Engineer: This site on a pyridoxamine 5'-phosphate oxidase N-terminal domain-containing protein mixes proline and aromatic rings with charges of both signs. How does a binder cover the greasy parts without leaving polar groups stranded away from water? We start from a helical minibinder of 84 residues.

The target is: MLDPDVRRVLDGTSIAHLATALPDGSPHTVPLWIGTHGDQIVFLTGPGSRKARNLRRDPRLALSIAPADNPFEPVVVRGRVVEWLDGDAAWEIIDQLCTKYTGAPYPRDEERVVAVIEPERQTVGVG

The starting binder is: GLSPEEELAAARAELMAIISKPEPDKYLQISAVQNFWRALRAVYPDAEEILSDDNFEYLAILLSTSNPEERIEIIERLEKLVRQ

Structure prediction before any mutation:
């Protein structure tokens, strides 16, 4: 279940930073659009991206978000990918994410998938 | 048909026309960036770390929060990195 303050930040338009594990176990981090779907966390990616390959091998991840409208309420989540969506189910979420950040649906020029994340630890605020 | 380099030049011209506007159509902007990204990958297949899906998504974010002069500079800096 998502903490209400965590949900509010995830549903906003702040950039999330995703941490994943490379094949040798070293950390990899990238910025991305983030959102919620029910009590789970979602993001879109190309299916061949570095983060997608990392997460298919080791589904554990961390997210960090420092909201622009309240920089004293950073959100940190640890969790894991529990499902990958493609097709119409994925594109519904992809369009919602893109519209949230840009005001427009996502162009269908290339394949995209959605990672579905189960949160395991949630932290709000400094420290 | 067009060569990869000619397709890149066309995609670039379309992108520049869109991103130079004060308030570009957001769907046209992200579509033009996707076309440009694809054209860059066709010309520079060895630049895969720079031209990753992760970096595309970040570029889309940067362009959506930038003014026209910044958007042009961002694209030009990307081109310099890819051509190294």
């Amino acid at each position: 279940m998502l903490d209400p303050d965590v949900r509010r930040v995830l549903d906003g338009t702040s950039i999330a930073h995703l941490a994943t594990a490379l094949p040798d176990g070293s950390p990899h981090t990238v910025p991305l659009w983030i959102g919620t779907h029910g009590d789970q966390i979602v993001f879109l990616t190309g299916p061949g991206s570095r983060k997608a390959r990392n997460l298919r091998r080791d589904p554990r991840l961390a997210l960090s978000i420092a909201p622009a409208d309240n920089p004293f309420e950073p959100v940190v989540v640890r969790g894991r990918v529990v499902e990958w969506l493609d097709g119409d189910a994925a594109w519904e979420i992809i369009d919602q994410l893109c519209t949230k950040y840009t005001g427009a649906p996502y162009p269908r020029d290339e394949e995209r998938v959605v990672a579905v994340i189960e949160p395991e630890r949630q932290t709000v605020g400094v420290g | 048909g067009l060569s990869p380099e000619e397709e890149l030049a066309a995609a670039r011209a379309e992108l520049m026309a869109i991103i130079s506007k004060p308030e570009p159509d957001k769907y046209l902007q992200i579509s033009a960036v996707q076309n440009f990204w694809r054209a860059l990958r066709a010309v520079y297949p060895d630049a895969e770390e720079i031209l990753s899906d992760d970096n595309f998504e970040y570029l889309a974010i940067l362009l959506s929060t930038s003014n026209p002069e910044e958007r042009i500079e961002i694209i030009e800096r990307l081109e310099k990195l890819v051509r190294q």

Analyst: Every structure and effect here comes from a computed prediction of the interface, not from measurement. Each round mutates the binder and compares it with the parent sequence, meaning the best design so far.

Engineer: Binder I30, in helix 2, rests against target P107. Is the I30V variant predicted to bind worse than the parent sequence?

Analyst: Yes, worse, so I30 stays. The variant cannot be placed reliably on the target. Valine is one carbon smaller, which may leave it short of the proline.

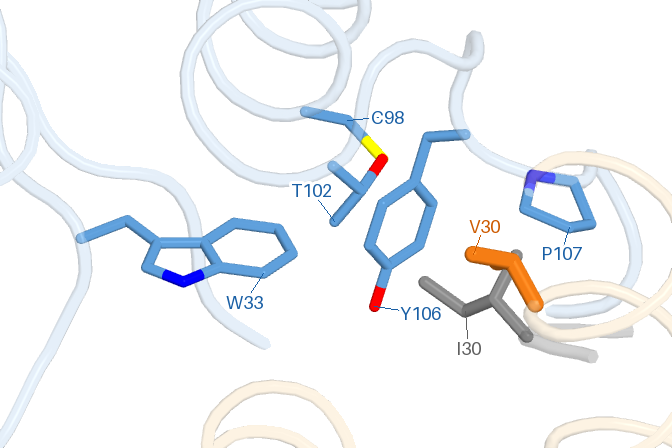
I30V near target W33, Y106 and P107, with the old side chain gray, the new one orange and target residues blue. These views use one predicted model apiece and draw its polar contacts as dashes; some don't hold up in repeat predictions, and the text doesn't count them.

Engineer: Its neighbor S31 also lies against target P107. True or false: S31K changes predicted binding very little.

Analyst: False; it improves, and S31K is carried forward. The lysine keeps the proline contact and forms a salt bridge with target D109, probably the source of the gain. Binder K26 also comes to meet target G103.

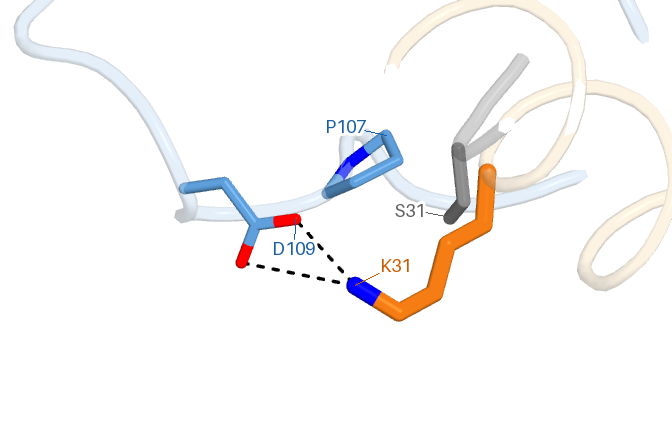
S31K beside target P107 and D109.

Engineer: In helix 3, S64 only grazes target Y101 and T102. Does S64N render the binder less effective?

Analyst: No; it is predicted to be about equally effective, and S64 stays. The asparagine settles against target T102, and binder D54 against target P31, but the added contact brings no clear benefit.

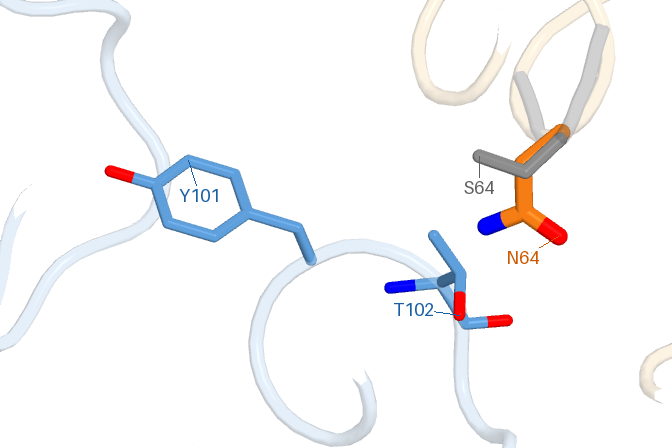
S64N beside target Y101 and T102.

Engineer: K26, in helix 2, leans on target G103. Would K26N tighten or loosen the grip?

Analyst: Loosen it, by prediction, so K26 remains. The asparagine contacts target T102 and hydrogen-bonds to its backbone. Apparently that does not make up for lysine's reach or positive charge.

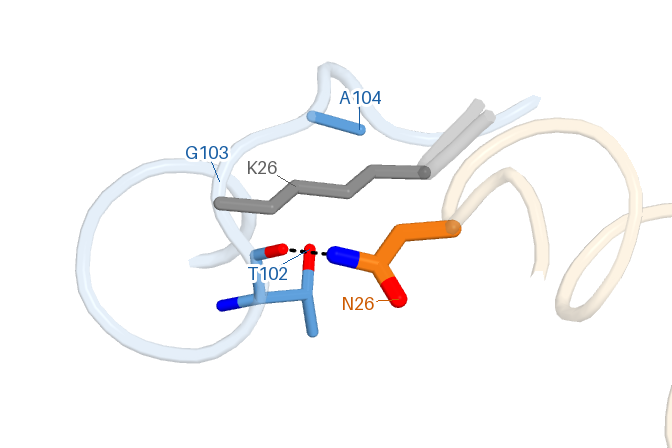
K26N with target T102, G103 and A104.

Engineer: Binder Y27 lies across target A104, P105 and P107. Is the Y27G variant expected to bind worse?

Analyst: Yes, far worse, and it is dropped. No dependable binding arrangement emerges. Aromatic rings stack well on prolines, so losing the ring is a likely cause, and glycine may also weaken helix 2.

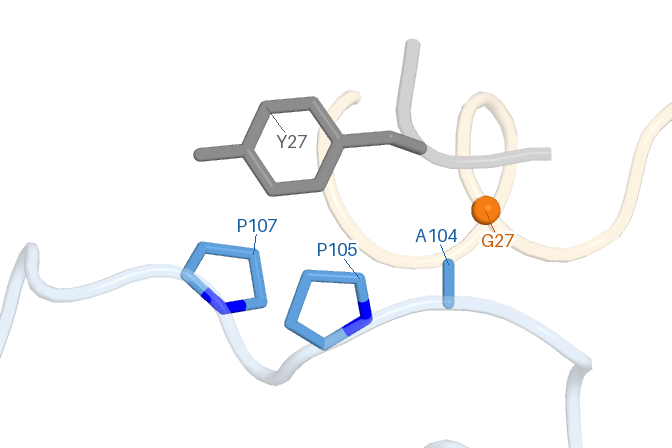
Y27G with target A104, P105 and P107.

Engineer: Back to I30, which sits on target P107. True or false: I30E makes little difference to modelled binding.

Analyst: False; it deteriorates sharply, and I30 stays. The placement is too uncertain to give contacts. Taken with the valine result, this suggests a spot that needs enough nonpolar bulk and resists burying a charge.

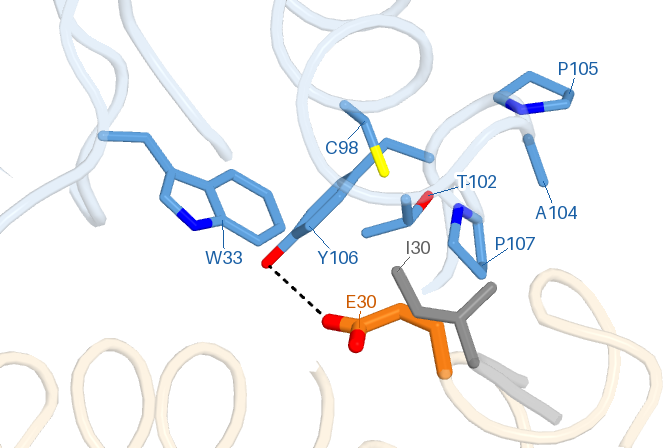
I30E among target W33, C98, T102, Y106 and P107.

Engineer: A60, in helix 3, just brushes target W33 and T102. Does A60Q make the binder less effective?

Analyst: No, far more effective in the prediction, and A60Q joins the parent sequence. The glutamine itself only skims target Y106. Elsewhere, binder I30 gains target Y106, binder K26 moves from target G103 to T102, and binder D53 meets target S49 while no longer sitting close to the like charge of target E110. The gain may come from better overall seating, since glutamine's own contacts don't explain it.

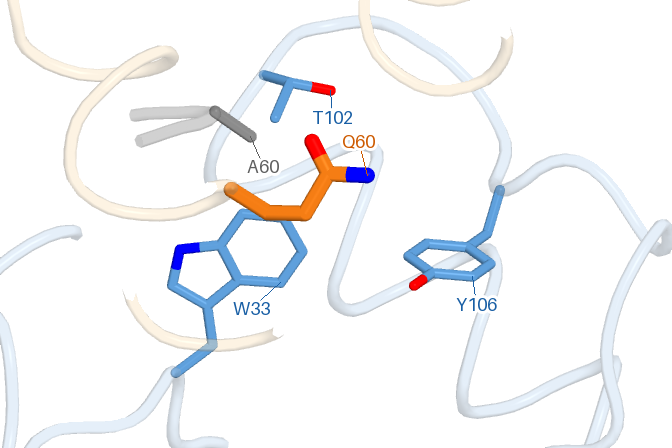
A60Q with target W33, T102 and Y106.

Engineer: Y27 now covers target P105 and P107. Would Y27A tighten or loosen the predicted grip?

Analyst: Loosen it greatly, so Y27 stays. The alanine hardly reaches target A104. Binder I30 trades target Y106 for T102, and binder D54 gains a hydrogen bond to the backbone of target R50. Alanine suits helices, so the missing ring best explains both this loss and the one with glycine.

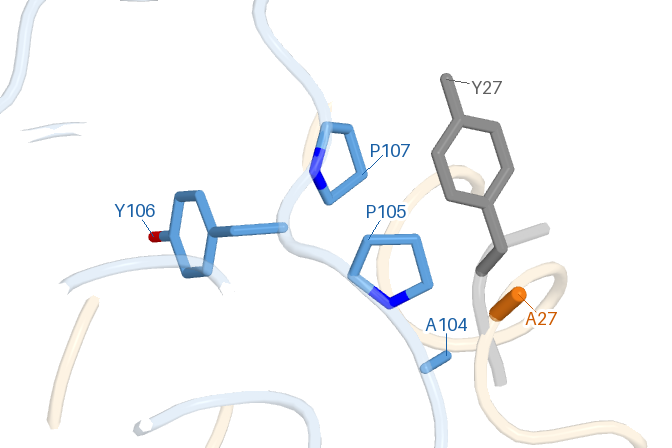
Y27A with target A104, P105, Y106 and P107.

Engineer: E57, in helix 3, presses on target T45, hydrogen-bonds to it and to the target's G46 backbone, and pairs with target K51. Is the E57Y variant worse at binding?

Analyst: Yes, it is computed to be much worse, and E57 is kept. The tyrosine lies against target L32, W33 and L44 and hydrogen-bonds to that tryptophan's backbone. Those contacts seemingly cannot replace a carboxylate that satisfies a positive charge and nearby donors together.

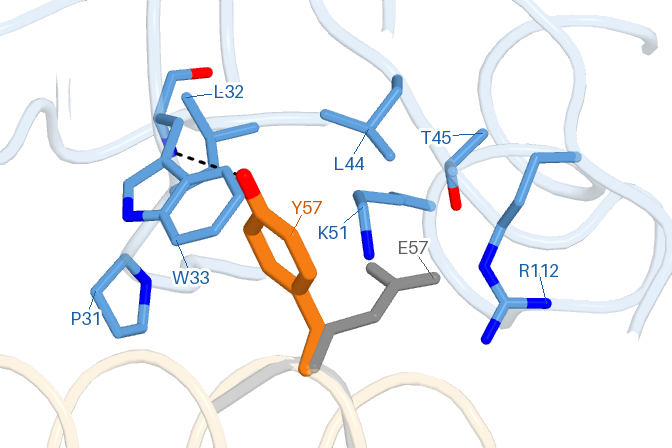
E57Y among target L32, W33, L44, T45 and K51.

Engineer: Binder I30 contacts target Y106 and P107. In helix 3, D53 meets target S49, and I61 nestles against target I15, P31, L32 and W33. True or false: combining I30K, D53L and I61P changes binding very little.

Analyst: False; predicted binding deteriorates severely, and none is kept. There is no trustworthy placement. A buried charge, a lost polar group or a proline-distorted helix could each contribute, but this round cannot separate them.

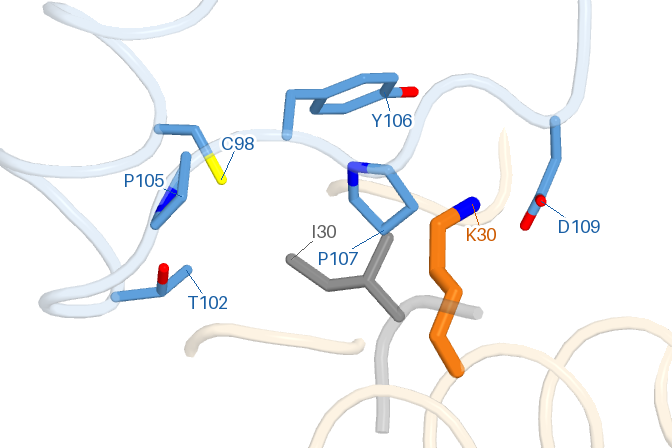
I30K near target T102, Y106, P107 and D109.

Engineer: R83, in helix 4, has no consistent contact with the target. Does R83N render the binder less effective?

Analyst: No; modelled binding is about the same, and R83 stays. The asparagine finds no regular partner either, which probably explains the tolerance. Binder Q60 now touches and hydrogen-bonds to target Y106, without evident gain.

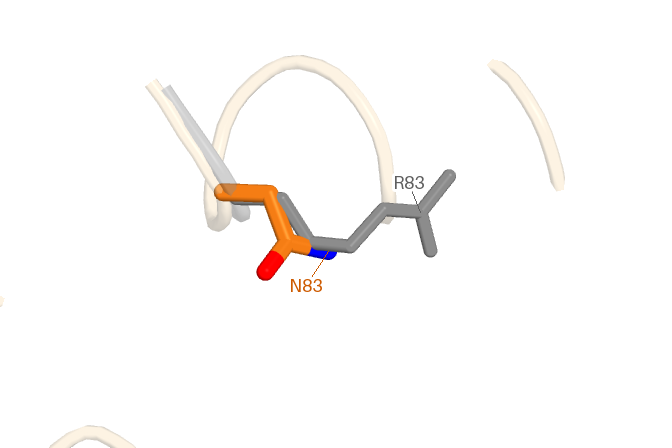
R83N, with no target residue close enough to draw.

Engineer: Y58, in helix 3, rests on target P31. Would Y58V tighten or loosen the grip?

Analyst: It is expected to loosen it, so Y58 remains. The valine makes no lasting contact, and the binder shifts. Binder D54 loses its salt bridge to target K51, and binder E57 its hydrogen bond to target T45, while helix 2 rearranges against target T102 and E110. The ring may help hold those polar pairs in register.

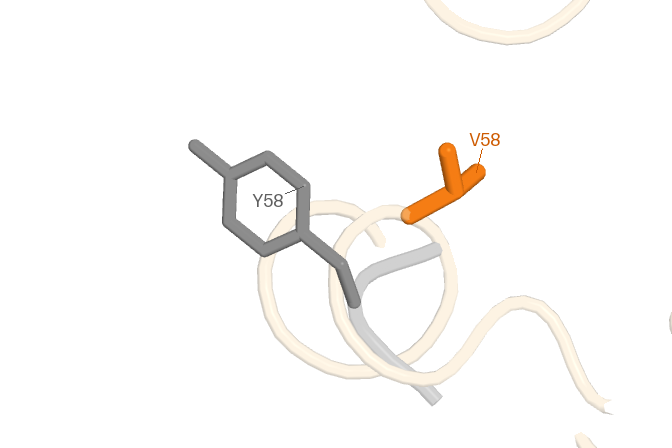
Y58V, with the old binder laid onto the new pose and no target residue near enough to draw.

Engineer: F56, in the same helix, lies against target R112. Is the F56W variant predicted to be worse than the parent sequence?

Analyst: Yes, far worse, and F56 stays. The tryptophan has no stable target contact, and binder I30 loses target Y106. Perhaps the larger ring cannot fit where phenylalanine does.

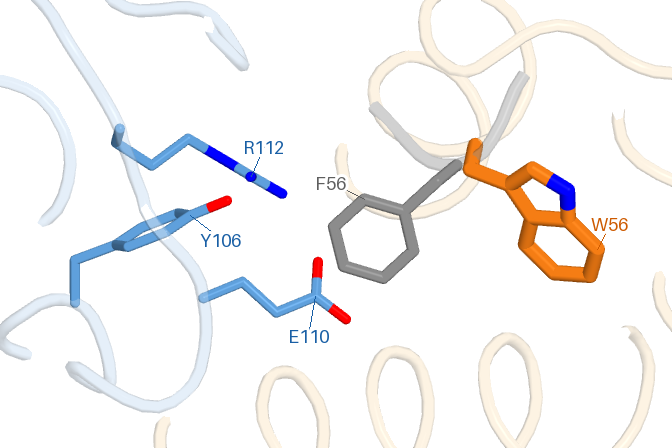
F56W near target Y106, E110 and R112.

Engineer: Binder D53 touches target S49. True or false: D53E changes computed binding very little.

Analyst: False; it improves, and D53E is carried forward. The glutamate contacts target G46 and S49 and forms a salt bridge with target R112. One extra methylene plausibly brings the same charge within pairing distance. Binder K31 also settles against target D109, and binder D54 hydrogen-bonds to the target's R50 backbone.

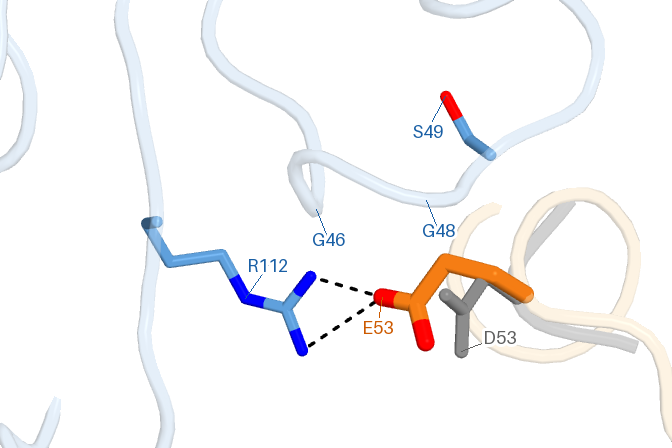
D53E with target G46, G48, S49 and R112.

Engineer: K21 sits in a binder loop without a regular target partner. Does K21E make the binder less effective?

Analyst: Yes, less effective by prediction, so K21 stays. The glutamate has no regular partner either. Binder E53 ends up near the like charge of target E110, and binder D54 meets target S49. Longer-range repulsion is possible, but direct contacts don't explain the loss.

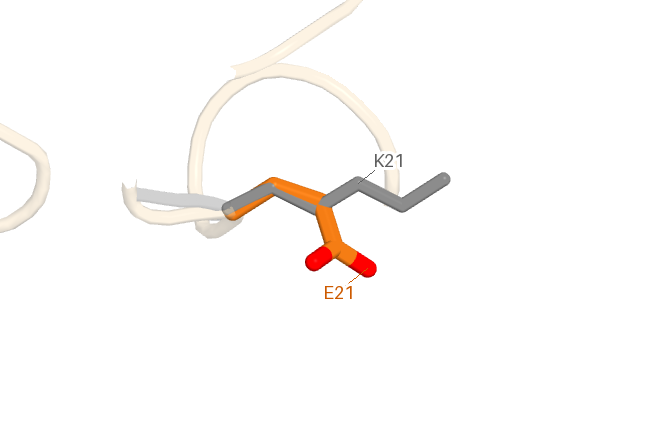
K21E, with no target residue within drawing distance.

Engineer: Binder K31 lies along target P107 and D109, forming a salt bridge with the latter. Would K31V tighten or loosen the modelled grip?

Analyst: Loosen it a great deal, and K31 is retained. The valine keeps only the proline contact, and binder E53 again approaches target E110. Serine and valine both touch the proline yet trail lysine, which points to the charge pair as the useful feature.

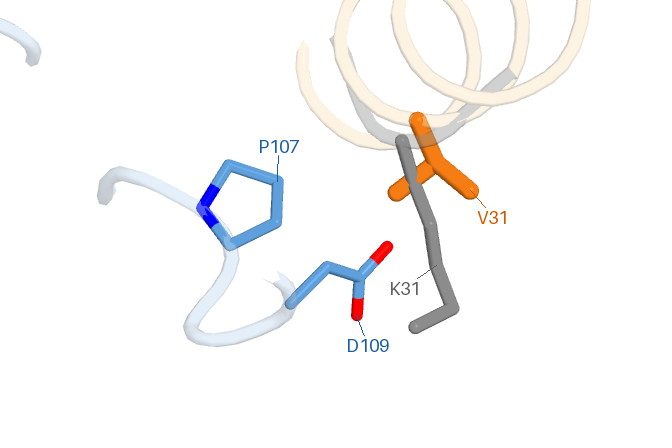
K31V beside target P107 and D109.

Engineer: Binder Q60 makes only glancing contact with target Y106. Is the Q60D variant worse at binding?

Analyst: Yes, it is predicted to be worse, so Q60 stays. The aspartate touches target W33 and hydrogen-bonds to target Y106, while, among other adjustments, binder E53 loses target G46. Stripping water from a charge beside these rings may cost more than the new bond returns.

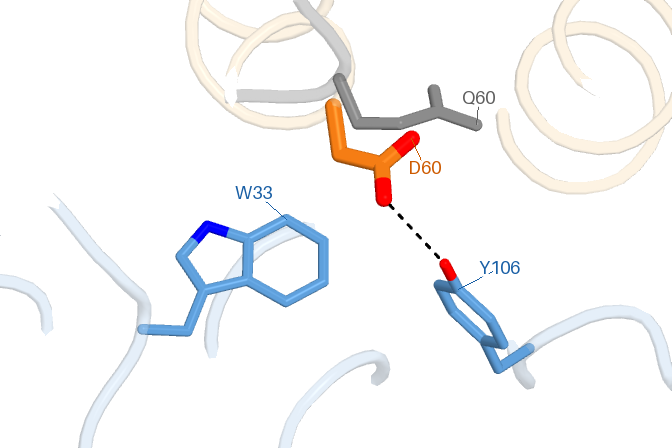
Q60D with target W33 and Y106.

Engineer: In the parent sequence, F56 now just brushes target Y106 and R112, Q60 skims target Y106, and S64 grazes target W33 and T102. True or false: F56Y, Q60V and S64R together change binding very little.

Analyst: False; computed binding deteriorates steeply, and all three are discarded. The tyrosine lightly touches target Y106, E110 and R112, the valine meets target W33, and the arginine hydrogen-bonds to the target's T13 backbone. Binder K31 loses its packing against target D109, and binder D54 its bond to the target's R50 backbone. The set may disturb the seating, but no single mutation can be blamed.

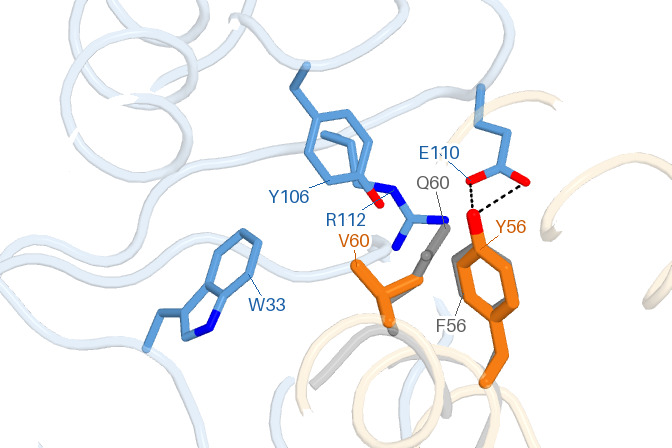
F56Y and Q60V with target W33, Y106, E110 and R112.

Engineer: E7 in helix 1 and T65 in helix 3 lack consistent target contacts, while S64 still grazes target W33 and T102. Do E7A, S64N and T65Q together render the binder less effective?

Analyst: No, more effective in the prediction, and all three are kept. Binder N64 rests on target T102 and hydrogen-bonds to the target's Y101 backbone. Binder Q65 brushes target I15, binder A7 has no regular partner, and binder D54 loses its bond to the target's R50 backbone. The new hydrogen bond may help, but S64N alone is neutral in an earlier parent sequence, so the credit belongs to the set.

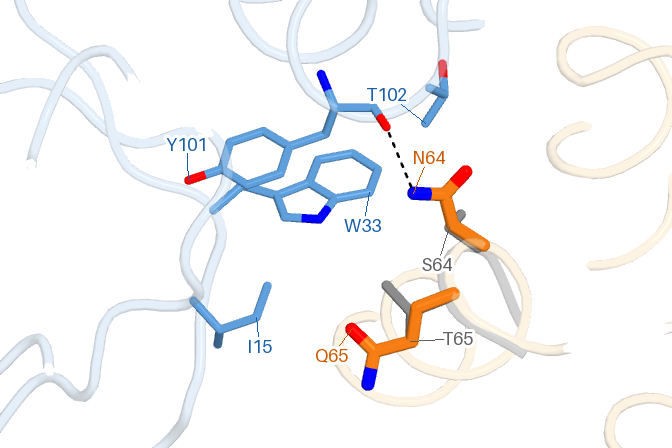
S64N and T65Q with target I15, W33, Y101 and T102.

Engineer: Which design comes out best overall?

Analyst: The one carrying E7A, S31K, D53E, A60Q, S64N and T65Q. It is predicted to bind far better than the start, with a confidently modelled interface.

Its sequence is: GLSPEEALAAARAELMAIISKPEPDKYLQIKAVQNFWRALRAVYPDAEEILSEDNFEYLQILLNQSNPEERIEIIERLEKLVRQ

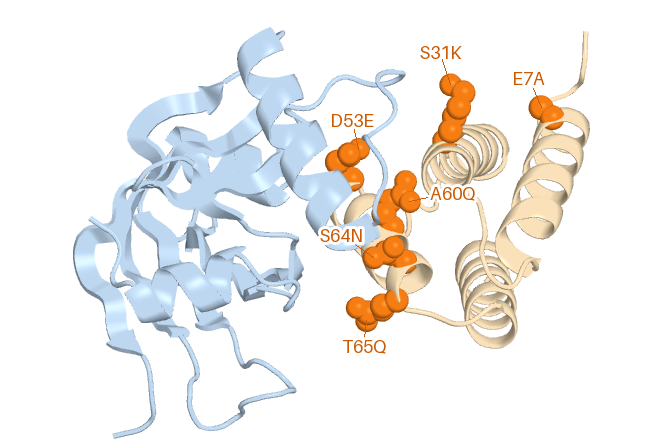
The whole final complex, with the target pale blue, the binder pale orange and side chains that differ from the start as orange spheres.

Engineer: What does this target want from a binder?

Analyst: The predictions favor two helices that combine fitted nonpolar contacts with well-placed charges. On helix 2, that means an aromatic ring at 27 over target P105 and P107, and isoleucine's bulk at 30 against target Y106 and P107. Lysine is preferred at 26, by target T102, and at 31, where it pairs with target D109. Binder R38 pairs with target E110, though no round tests it.

On helix 3, they favor glutamate at 53 to reach target R112, and at 57 to engage target T45, G46, K51 and R112. Phenylalanine suits 56, tyrosine suits 58 over target P31, and neutral glutamine suits 60. Binder D54 pairs with target K51, and binder I61 covers target I15, L32 and W33, though neither is varied alone. Asparagine at 64 is favored only in combination.

They disfavor shrinking the side chains at binder positions 27, 30 and 58, enlarging 56 to tryptophan, placing an acid at 21, 30 or 60, and giving up the charges at 26, 31 or 57. Extra contacts alone are a poor guide, because several variants gain a hydrogen bond and still lose predicted binding.